# Mutating a minibinder against a bacterial DUF374 protein

The starting design is a 72-residue minibinder that lays two helices against its target, a bacterial DUF374 domain-containing protein.

Target sequence: MFKKLRRIATVRLGGSMIYYLALIYSMTFRLKVINDVEWINHLEQGGRVLIGCWHQQFFIGLRLFLRYRKYPTCVMISKSTDGDIVSRVAEAAHVFPVRGSSSRNGGPALKEMISRLQQGCIAGHLLDGPRGPAGIVKAGVIALASGAGAAIAPAYVTANRAWYARSWDKYMVPKPFACVTVTFCPLMKLPPTKDNKDFEEQRQLLENTLQPHLKR

Starting design: SNSSTLAIKMFLNLAINTILAFILVLRERERERRGTDTEEDRERDERLAERFQRNMLLVLGFMRRAFFGDDE

Modelled complex:
Amino acid sequence: MFKKLRRIATVRLGGSMIYYLALIYSMTFRLKVINDVEWINHLEQGGRVLIGCWHQQFFIGLRLFLRYRKYPTCVMISKSTDGDIVSRVAEAAHVFPVRGSSSRNGGPALKEMISRLQQGCIAGHLLDGPRGPAGIVKAGVIALASGAGAAIAPAYVTANRAWYARSWDKYMVPKPFACVTVTFCPLMKLPPTKDNKDFEEQRQLLENTLQPHLKR
Amino acid sequence: SNSSTLAIKMFLNLAINTILAFILVLRERERERRGTDTEEDRERDERLAERFQRNMLLVLGFMRRAFFGDDE
Repeated sequence: MFKKLRRIATVRLGGSMIYYLALIYSMTFRLKVINDVEWINHLEQGGRVLIGCWHQQFFIGLRLFLRYRKYPTCVMISKSTDGDIVSRVAEAAHVFPVRGSSSRNGGPALKEMISRLQQGCIAGHLLDGPRGPAGIVKAGVIALASGAGAAIAPAYVTANRAWYARSWDKYMVPKPFACVTVTFCPLMKLPPTKDNKDFEEQRQLLENTLQPHLKR
Repeated sequence: SNSSTLAIKMFLNLAINTILAFILVLRERERERRGTDTEEDRERDERLAERFQRNMLLVLGFMRRAFFGDDE
């Protein structure tokens, strides 16, 4: 009992330390947010909102979780050992980690994400998934939003000074003191009934909206 | 304990990368202020930037495996 509790506390402390270090780094950014009023109004009128962005651009999410902390927020995180740590980072940010994957076949994690969206939680989602390819929207985000009756708020992030990692996603790390702009695109409201053709059209629309803003 | 070890490694790599990021920006501003841009400065900063890239890739490797989407 006590050894298990001590290990849990150590991982939680480690997650908190990671969160605050990354947050301190991100607090040096001059953050600008464009067009968040539309999705906030939709949410406050009882609507459901899923915010989607590229994996490349997620670092600024830490500042957005803080900006929008009065709204309950959830993200999907894998059941892996890496996911255990990221879950503790998310919790330090007051974000609920839903453990699992977003399968079109409706796995338990997908059902929980839908339930939380229906309860008024915001969902955050990485559109091109953990392994890419970069700039290709995965079908699971359309299935999640459609199943929950949620509008999608597409978002992209630009920085005037940044490093880009030599990774499949060209992960963006803004330089300290950079000007970082988060732009929300118009809400995508999905039809309530979907077949495979409609799902693919919505996936392509979302992809086409955001792909011009992906750094290559 | 496996998760505890991984959390410590992630924190240390992030701390190192934070320090490297600030050093790289300070050196960049110093070069801009003085107007000096020698081959030695470029080579040294390139080595620091390579270290930054390696450490960033380690942290991103952990984060990539944690975030999961549909792989259809």

The binder's first helix runs along target I85, I18, L21 and Y25 and reaches W163 and P176. Its second helix follows the target's Y164 to V173 stretch and ends near D82, V86 and F58. All structures and outcomes here are computed, so every statement about binding is a prediction and not a measurement. Each step mutates the parent, meaning the best design so far.

1. Is the target predicted to be bound less tightly after L14->W? Yes, less tightly. Binder L14, in the first helix, rests against target I18 and L21. With tryptophan there, the binder cannot be placed reliably, so its new contacts are unknown. The large ring may not fit where leucine does, and L14 stays.

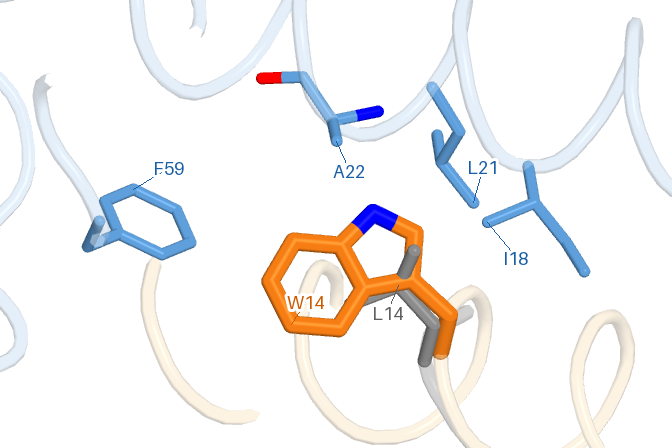
L14->W near target I18, L21, A22 and F59, with the old side chain in gray, the new one in orange and target residues in blue. In every panel, a dashed line is a polar contact in that particular model; the description keeps to bonds found in a majority of the models.

2. Does predicted binding survive F67->L intact? Yes, essentially intact. At the end of the second helix, binder F67 lies among target F58, I77, V86 and L126, while leucine reaches only F58 and V86. A smaller hydrophobic side chain seems to suffice, but it brings no gain and the parent keeps F67.

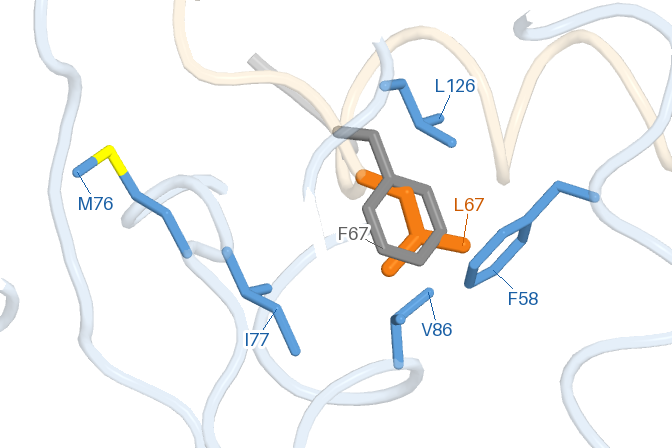
F67->L among target F58, M76, I77, V86 and L126.

3. Would F62->Y help or hurt the modelled interaction with the target? It helps. Binder F62, in the second helix, leans on target D82, whereas tyrosine only grazes it. Far away, binder S4 gains a hydrogen bond to the backbone of target R7. A more polar ring may suit the acidic neighbor, though the local contacts do not explain the gain. Y62 is carried forward.

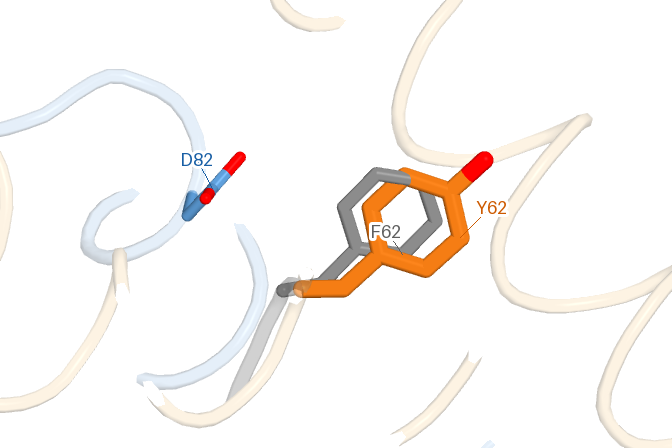
F62->Y beside target D82.

4. Should we expect a looser hold on the target after L57->M? No, about the same hold. Binder L57, in the second helix, touches target S167. Flexible methionine spreads along A165, R166 and S167 of that loop, while binder R64 loses contact with target P130. The changes may offset each other, and L57 remains.

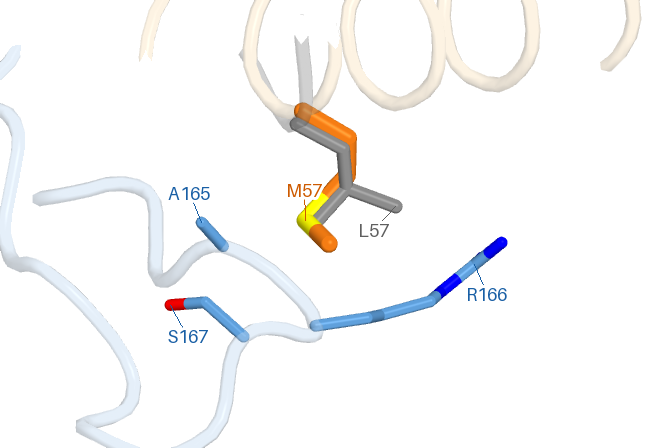
L57->M along target A165, R166 and S167.

5. Does computed binding come through D71->T intact? Yes, with little change. Binder D71 sits in the tail after the second helix and has no consistent partner in this parent. Threonine only brushes target S102, S103, K138 and G140. Such light contacts from a loop probably add little, and the mutation is not kept.

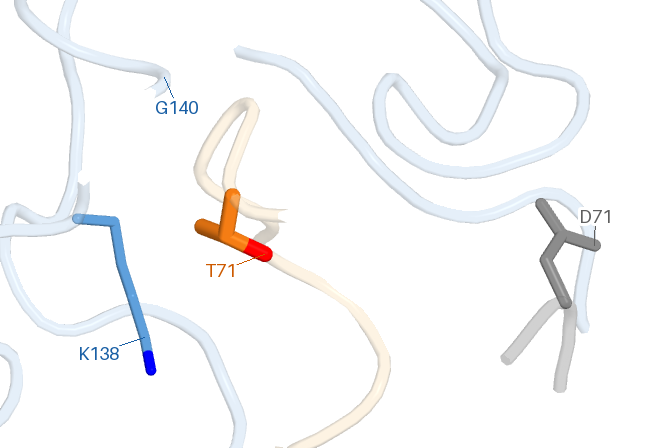
D71->T near target K138 and G140, with the old binder laid onto the new pose.

6. Would T18->I together with M56->L help or hurt predicted binding? The pair helps. In the first helix, binder T18 touches target L21, and isoleucine reaches Y25 as well. In the second, leucine keeps methionine's contacts with target A165 and V173. The backbone of binder D71 gains a hydrogen bond to target R131, although binder R64 comes near that like charge. Replacing a hydroxyl with hydrocarbon plausibly suits the target's L21 and Y25 surface, but neither mutation is tested alone. Both join the parent.

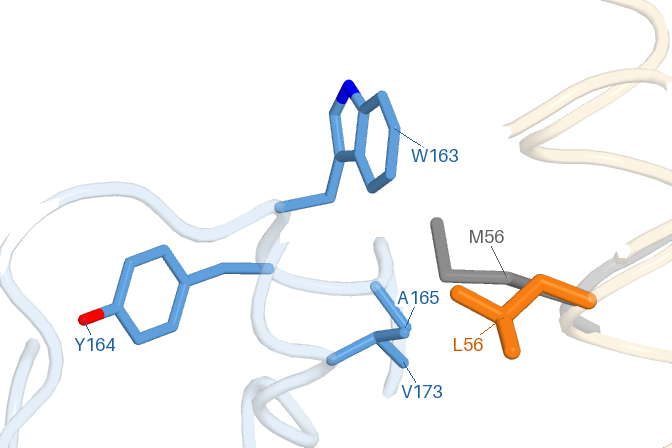
M56->L near target W163, Y164, A165 and V173.

7. Is the target expected to be held less tightly after E72->Y? No, about equally tightly. E72, the binder's last residue, makes a backbone hydrogen bond to target R131, while tyrosine merely skims target S103. Binder D71 also loses its bond to R131, and binder R64 no longer sits near that positive charge. Lost bonds and eased repulsion may balance out. The parent keeps E72.

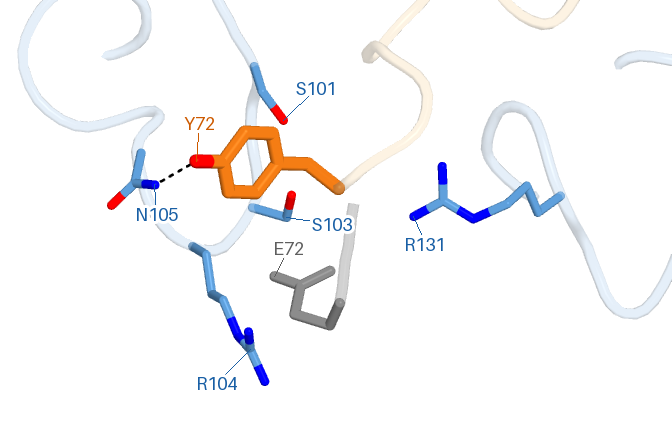
E72->Y near target S101, S103, R104, N105 and R131, with the old binder laid onto the new pose.

8. Does modelled binding survive Q53->F intact? No, it weakens greatly. Binder Q53, in the second helix, hydrogen-bonds to the backbone of target Y164 and R166 and lies against A165 and R166. The mutant has no dependable placement from which to read contacts. Phenylalanine's ring cannot make those hydrogen bonds, which is a likely reason for the loss. Q53 stays.

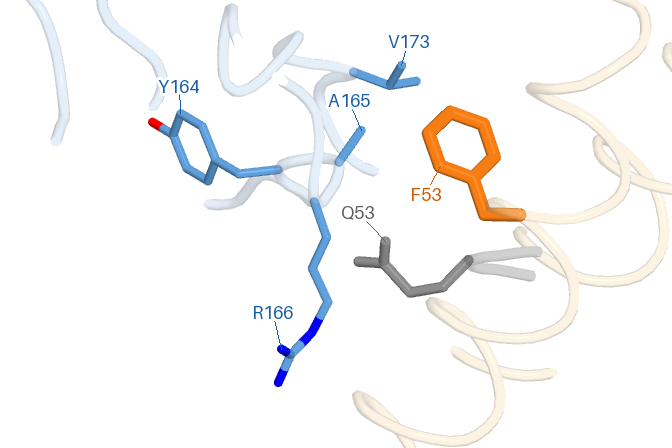
Q53->F beside target Y164, A165, R166 and V173.

9. Would L14->P help or hurt the predicted interaction? It hurts badly. In this parent, binder L14 nestles against target I18, L21 and A22, whereas proline hardly reaches target I18. Binder L6 also shifts from target T81 and D82 toward T10, and binder M10 picks up target V11 and G14. Proline lacks the backbone NH that a helix needs, so it probably distorts the helix as well as removing packing. L14 is retained.

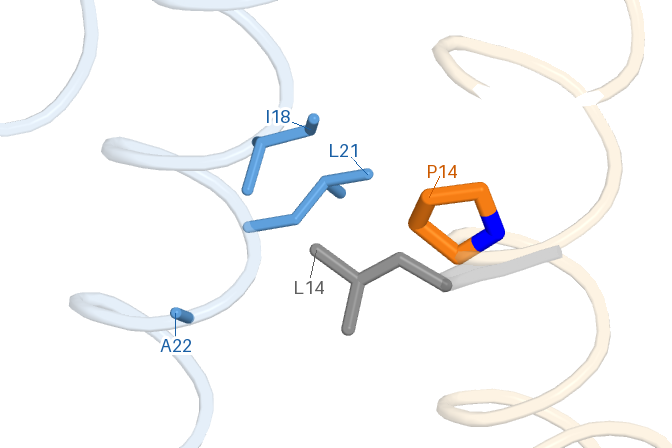
L14->P facing target I18, L21 and A22.

10. Is the target predicted to be bound less tightly after Q53->M and L60->V? Yes, far less tightly. Methionine touches target W163, Y164, A165 and V173 but gives up glutamine's hydrogen bonds to the backbone. Further along the second helix, valine meets target Y171 as leucine does. Contacts shift elsewhere too, with binder F11 leaving target I18 and binder V25 leaving target K175. The missing hydrogen bonds are a plausible cause, but this step alone cannot separate the mutations. The parent is unchanged.

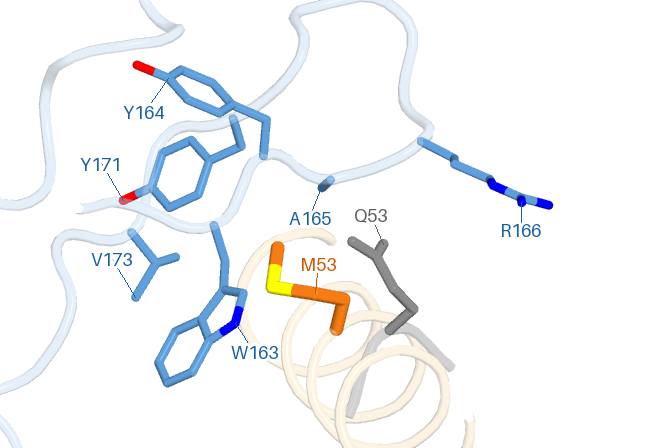
Q53->M among target W163, Y164, A165, R166, Y171 and V173.

11. Does predicted binding survive L60->V on its own? Yes, and it improves. Valine keeps the contact with target Y171. Binder L57 gains target R166, binder F67 gains L126 and binder F68 gains H55, while binder R64 is no longer close to target R131. The shorter side chain may let the helix settle more snugly. V60 is carried forward, and the result points to Q53->M as the damaging mutation in step 10.

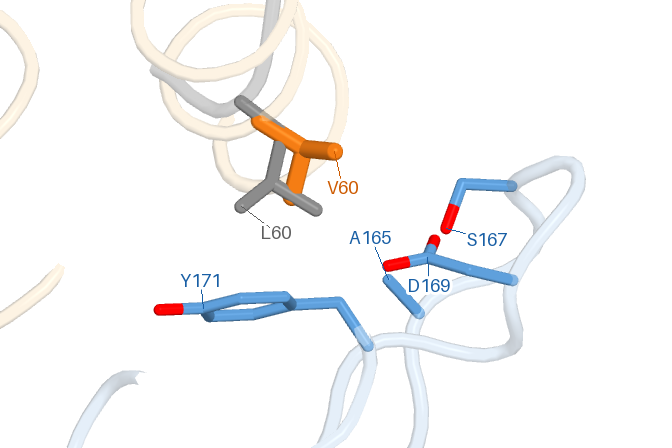
L60->V near target A165, S167, D169 and Y171.

12. Would Y62->E help or hurt computed binding? It hurts a great deal. Both side chains make only glancing contact with target D82, but glutamate brings a negative charge toward that aspartate. Binder M10 loses target I18 and D82, and binder R65 loses a backbone hydrogen bond to target S80, although binder S3 and R64 gain contacts. Charge repulsion is a reasonable inference, since both neutral rings fare better here. Y62 stays.

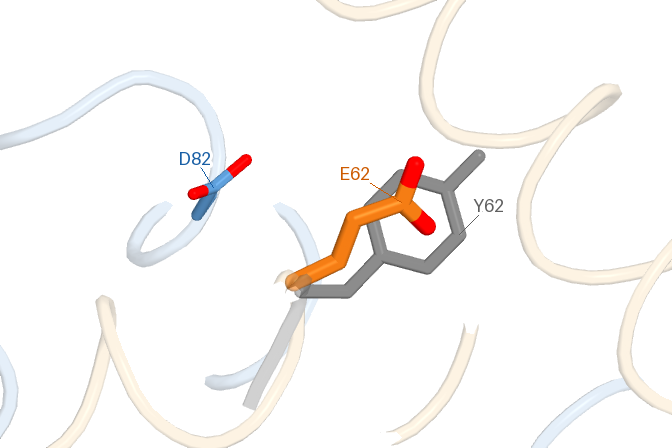
Y62->E beside target D82.

13. Should we expect weaker binding after L24->M? No, about the same. Binder L24, in the first helix, lies against target W163, and methionine does likewise. Elsewhere, binder Q53 adds a contact with target A165. Either hydrophobic side chain appears able to cover the tryptophan ring, and the parent keeps L24.

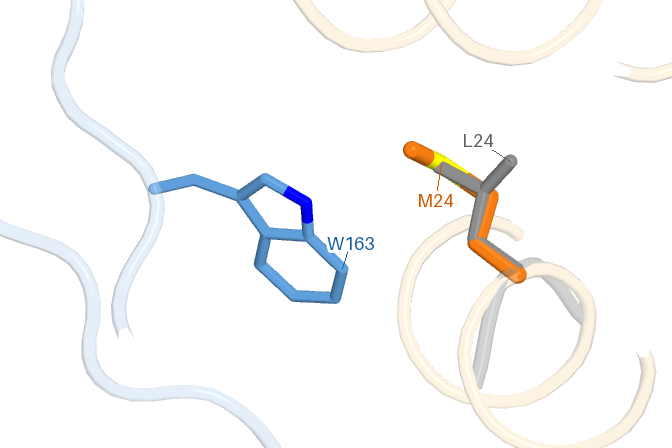
L24->M against target W163.

14. Does modelled binding come through S4->F and L56->M intact? No, it weakens sharply. Near the start of the first helix, phenylalanine touches target T10 as serine does. Methionine keeps leucine's contacts with target A165 and V173 and adds W163, and binder S3 gains a hydrogen bond to target D84. These contacts do not explain the drop. L56->M reverses part of step 6, but the blame cannot be assigned to either mutation, and neither is kept.

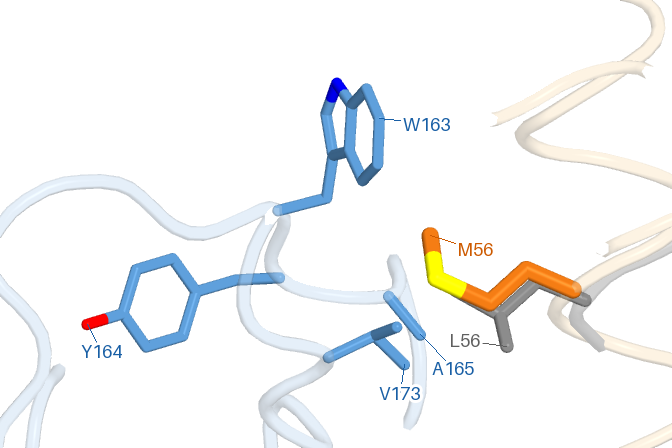
L56->M near target W163, Y164, A165 and V173.

15. Would L57->Q help or hurt the predicted interaction? Neither, really. Binder L57 rests on target R166 and S167. Glutamine stays against R166 and hydrogen-bonds to its backbone, but lets go of S167. This looks like an even trade of packing for a polar contact, and L57 remains.

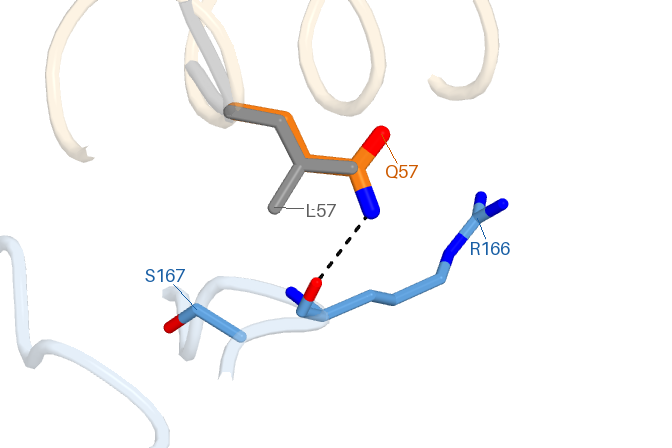
L57->Q beside target R166 and S167.

16. Is the target expected to be held less tightly after Q53->E and L56->F? Yes, much less tightly. Glutamate forms a salt bridge with target R166 in place of glutamine's hydrogen bonds to the Y164 and R166 backbone. Phenylalanine meets target A165 and V173, as leucine does. Among other shifts, binder E32 pairs with target R161 and binder A21 leaves target Y25. Charged glutamate cannot donate hydrogen bonds as glutamine does, which fits the other losses at position 53, though the bulkier F56 may also contribute. Both are discarded.

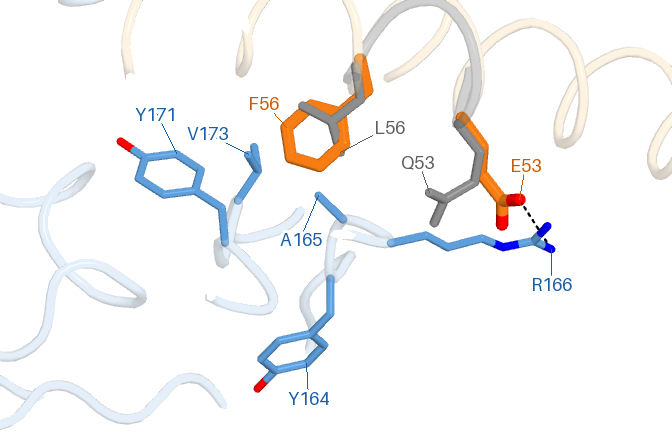
Q53->E and L56->F near target Y164, A165, R166, Y171 and V173.

17. Does computed binding survive N2->Q and I18->V intact? Yes, more or less intact. At binder position 2, ahead of the first helix, either amide only brushes target T81. Valine at binder position 18 keeps isoleucine's contacts with target L21 and Y25, and binder S1 picks up target R7. Both mutations conserve the side chain's chemistry, which probably explains the similar result. The parent stays as it is.

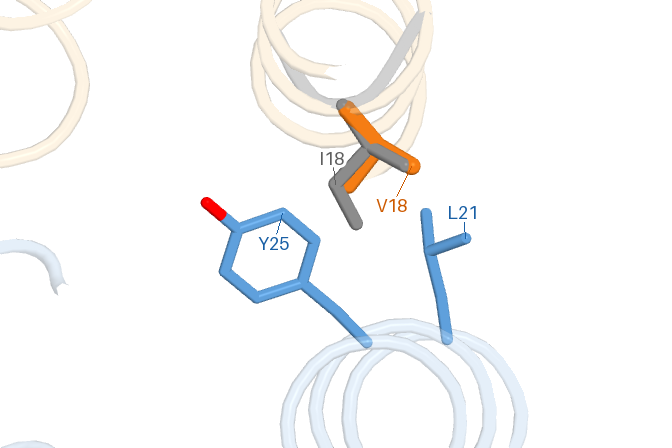
Binder I18->V against target L21 and Y25.

18. Would L57->W help or hurt the modelled interaction? It hurts severely. Leucine sits against target R166 and S167, while tryptophan scarcely meets R166. Binder Q53 loses its hydrogen bond to the R166 backbone, and binder R64 loses target P130. Since methionine and glutamine are tolerated here, the rigid, bulky ring probably disturbs the fit against the target loop. The parent keeps L57.

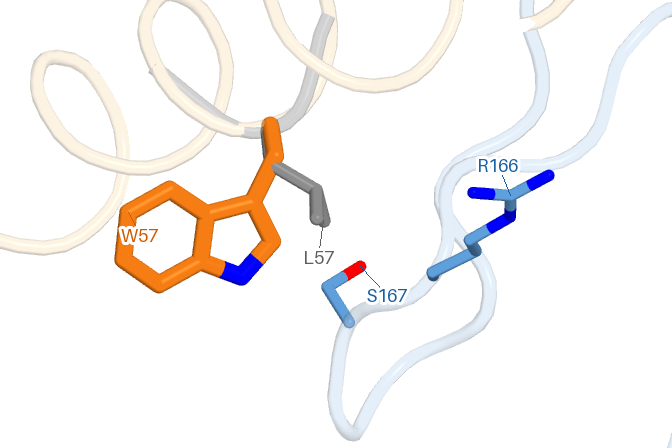
L57->W beside target R166 and S167.

The best design overall is the parent made in step 11. It carries T18->I, M56->L, L60->V and F62->Y, and it is predicted to bind far better than the starting design.

Final design: SNSSTLAIKMFLNLAINIILAFILVLRERERERRGTDTEEDRERDERLAERFQRNLLLVVGYMRRAFFGDDE

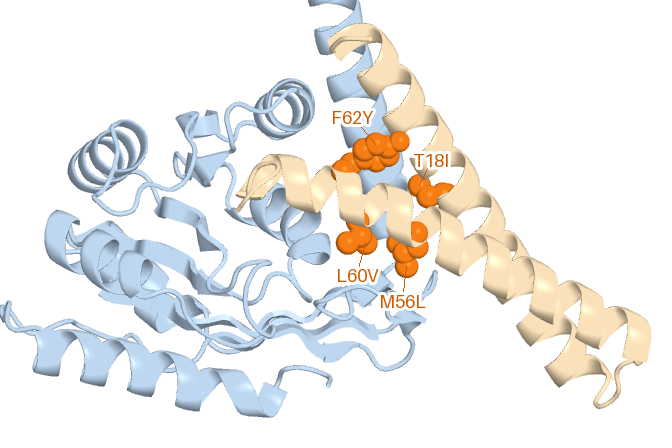
The whole final complex, with the target in pale blue, the binder in pale orange and the side chains that differ from the start as orange spheres.

The predictions favor a binder with a hydrophobic face along its first helix. Binder M10, F11, L14, I18 and F22 cover the target helix from M17 to T28, and binder A21, L24 and V25 gather around target W163. Leucine is preferred at position 14, while position 24 accepts leucine or methionine. Isoleucine or valine appears to suit binder position 18, though each is tested only alongside another mutation.

On the second helix, the predictions favor glutamine at position 53, where it hydrogen-bonds to the target backbone. Around it, they favor modest side chains: valine at 60, leucine, methionine or glutamine at 57, and, less certainly, leucine at 56. Tyrosine is the best of those tried at 62, and either phenylalanine or leucine serves at 67. The mutations tried in the tail, at 71 and 72, make little difference.

The predictions argue against proline or tryptophan at binder position 14, tryptophan at 57, a negative charge at 62 near target D82, and giving up the hydrogen bonds of binder Q53, even in exchange for more packing.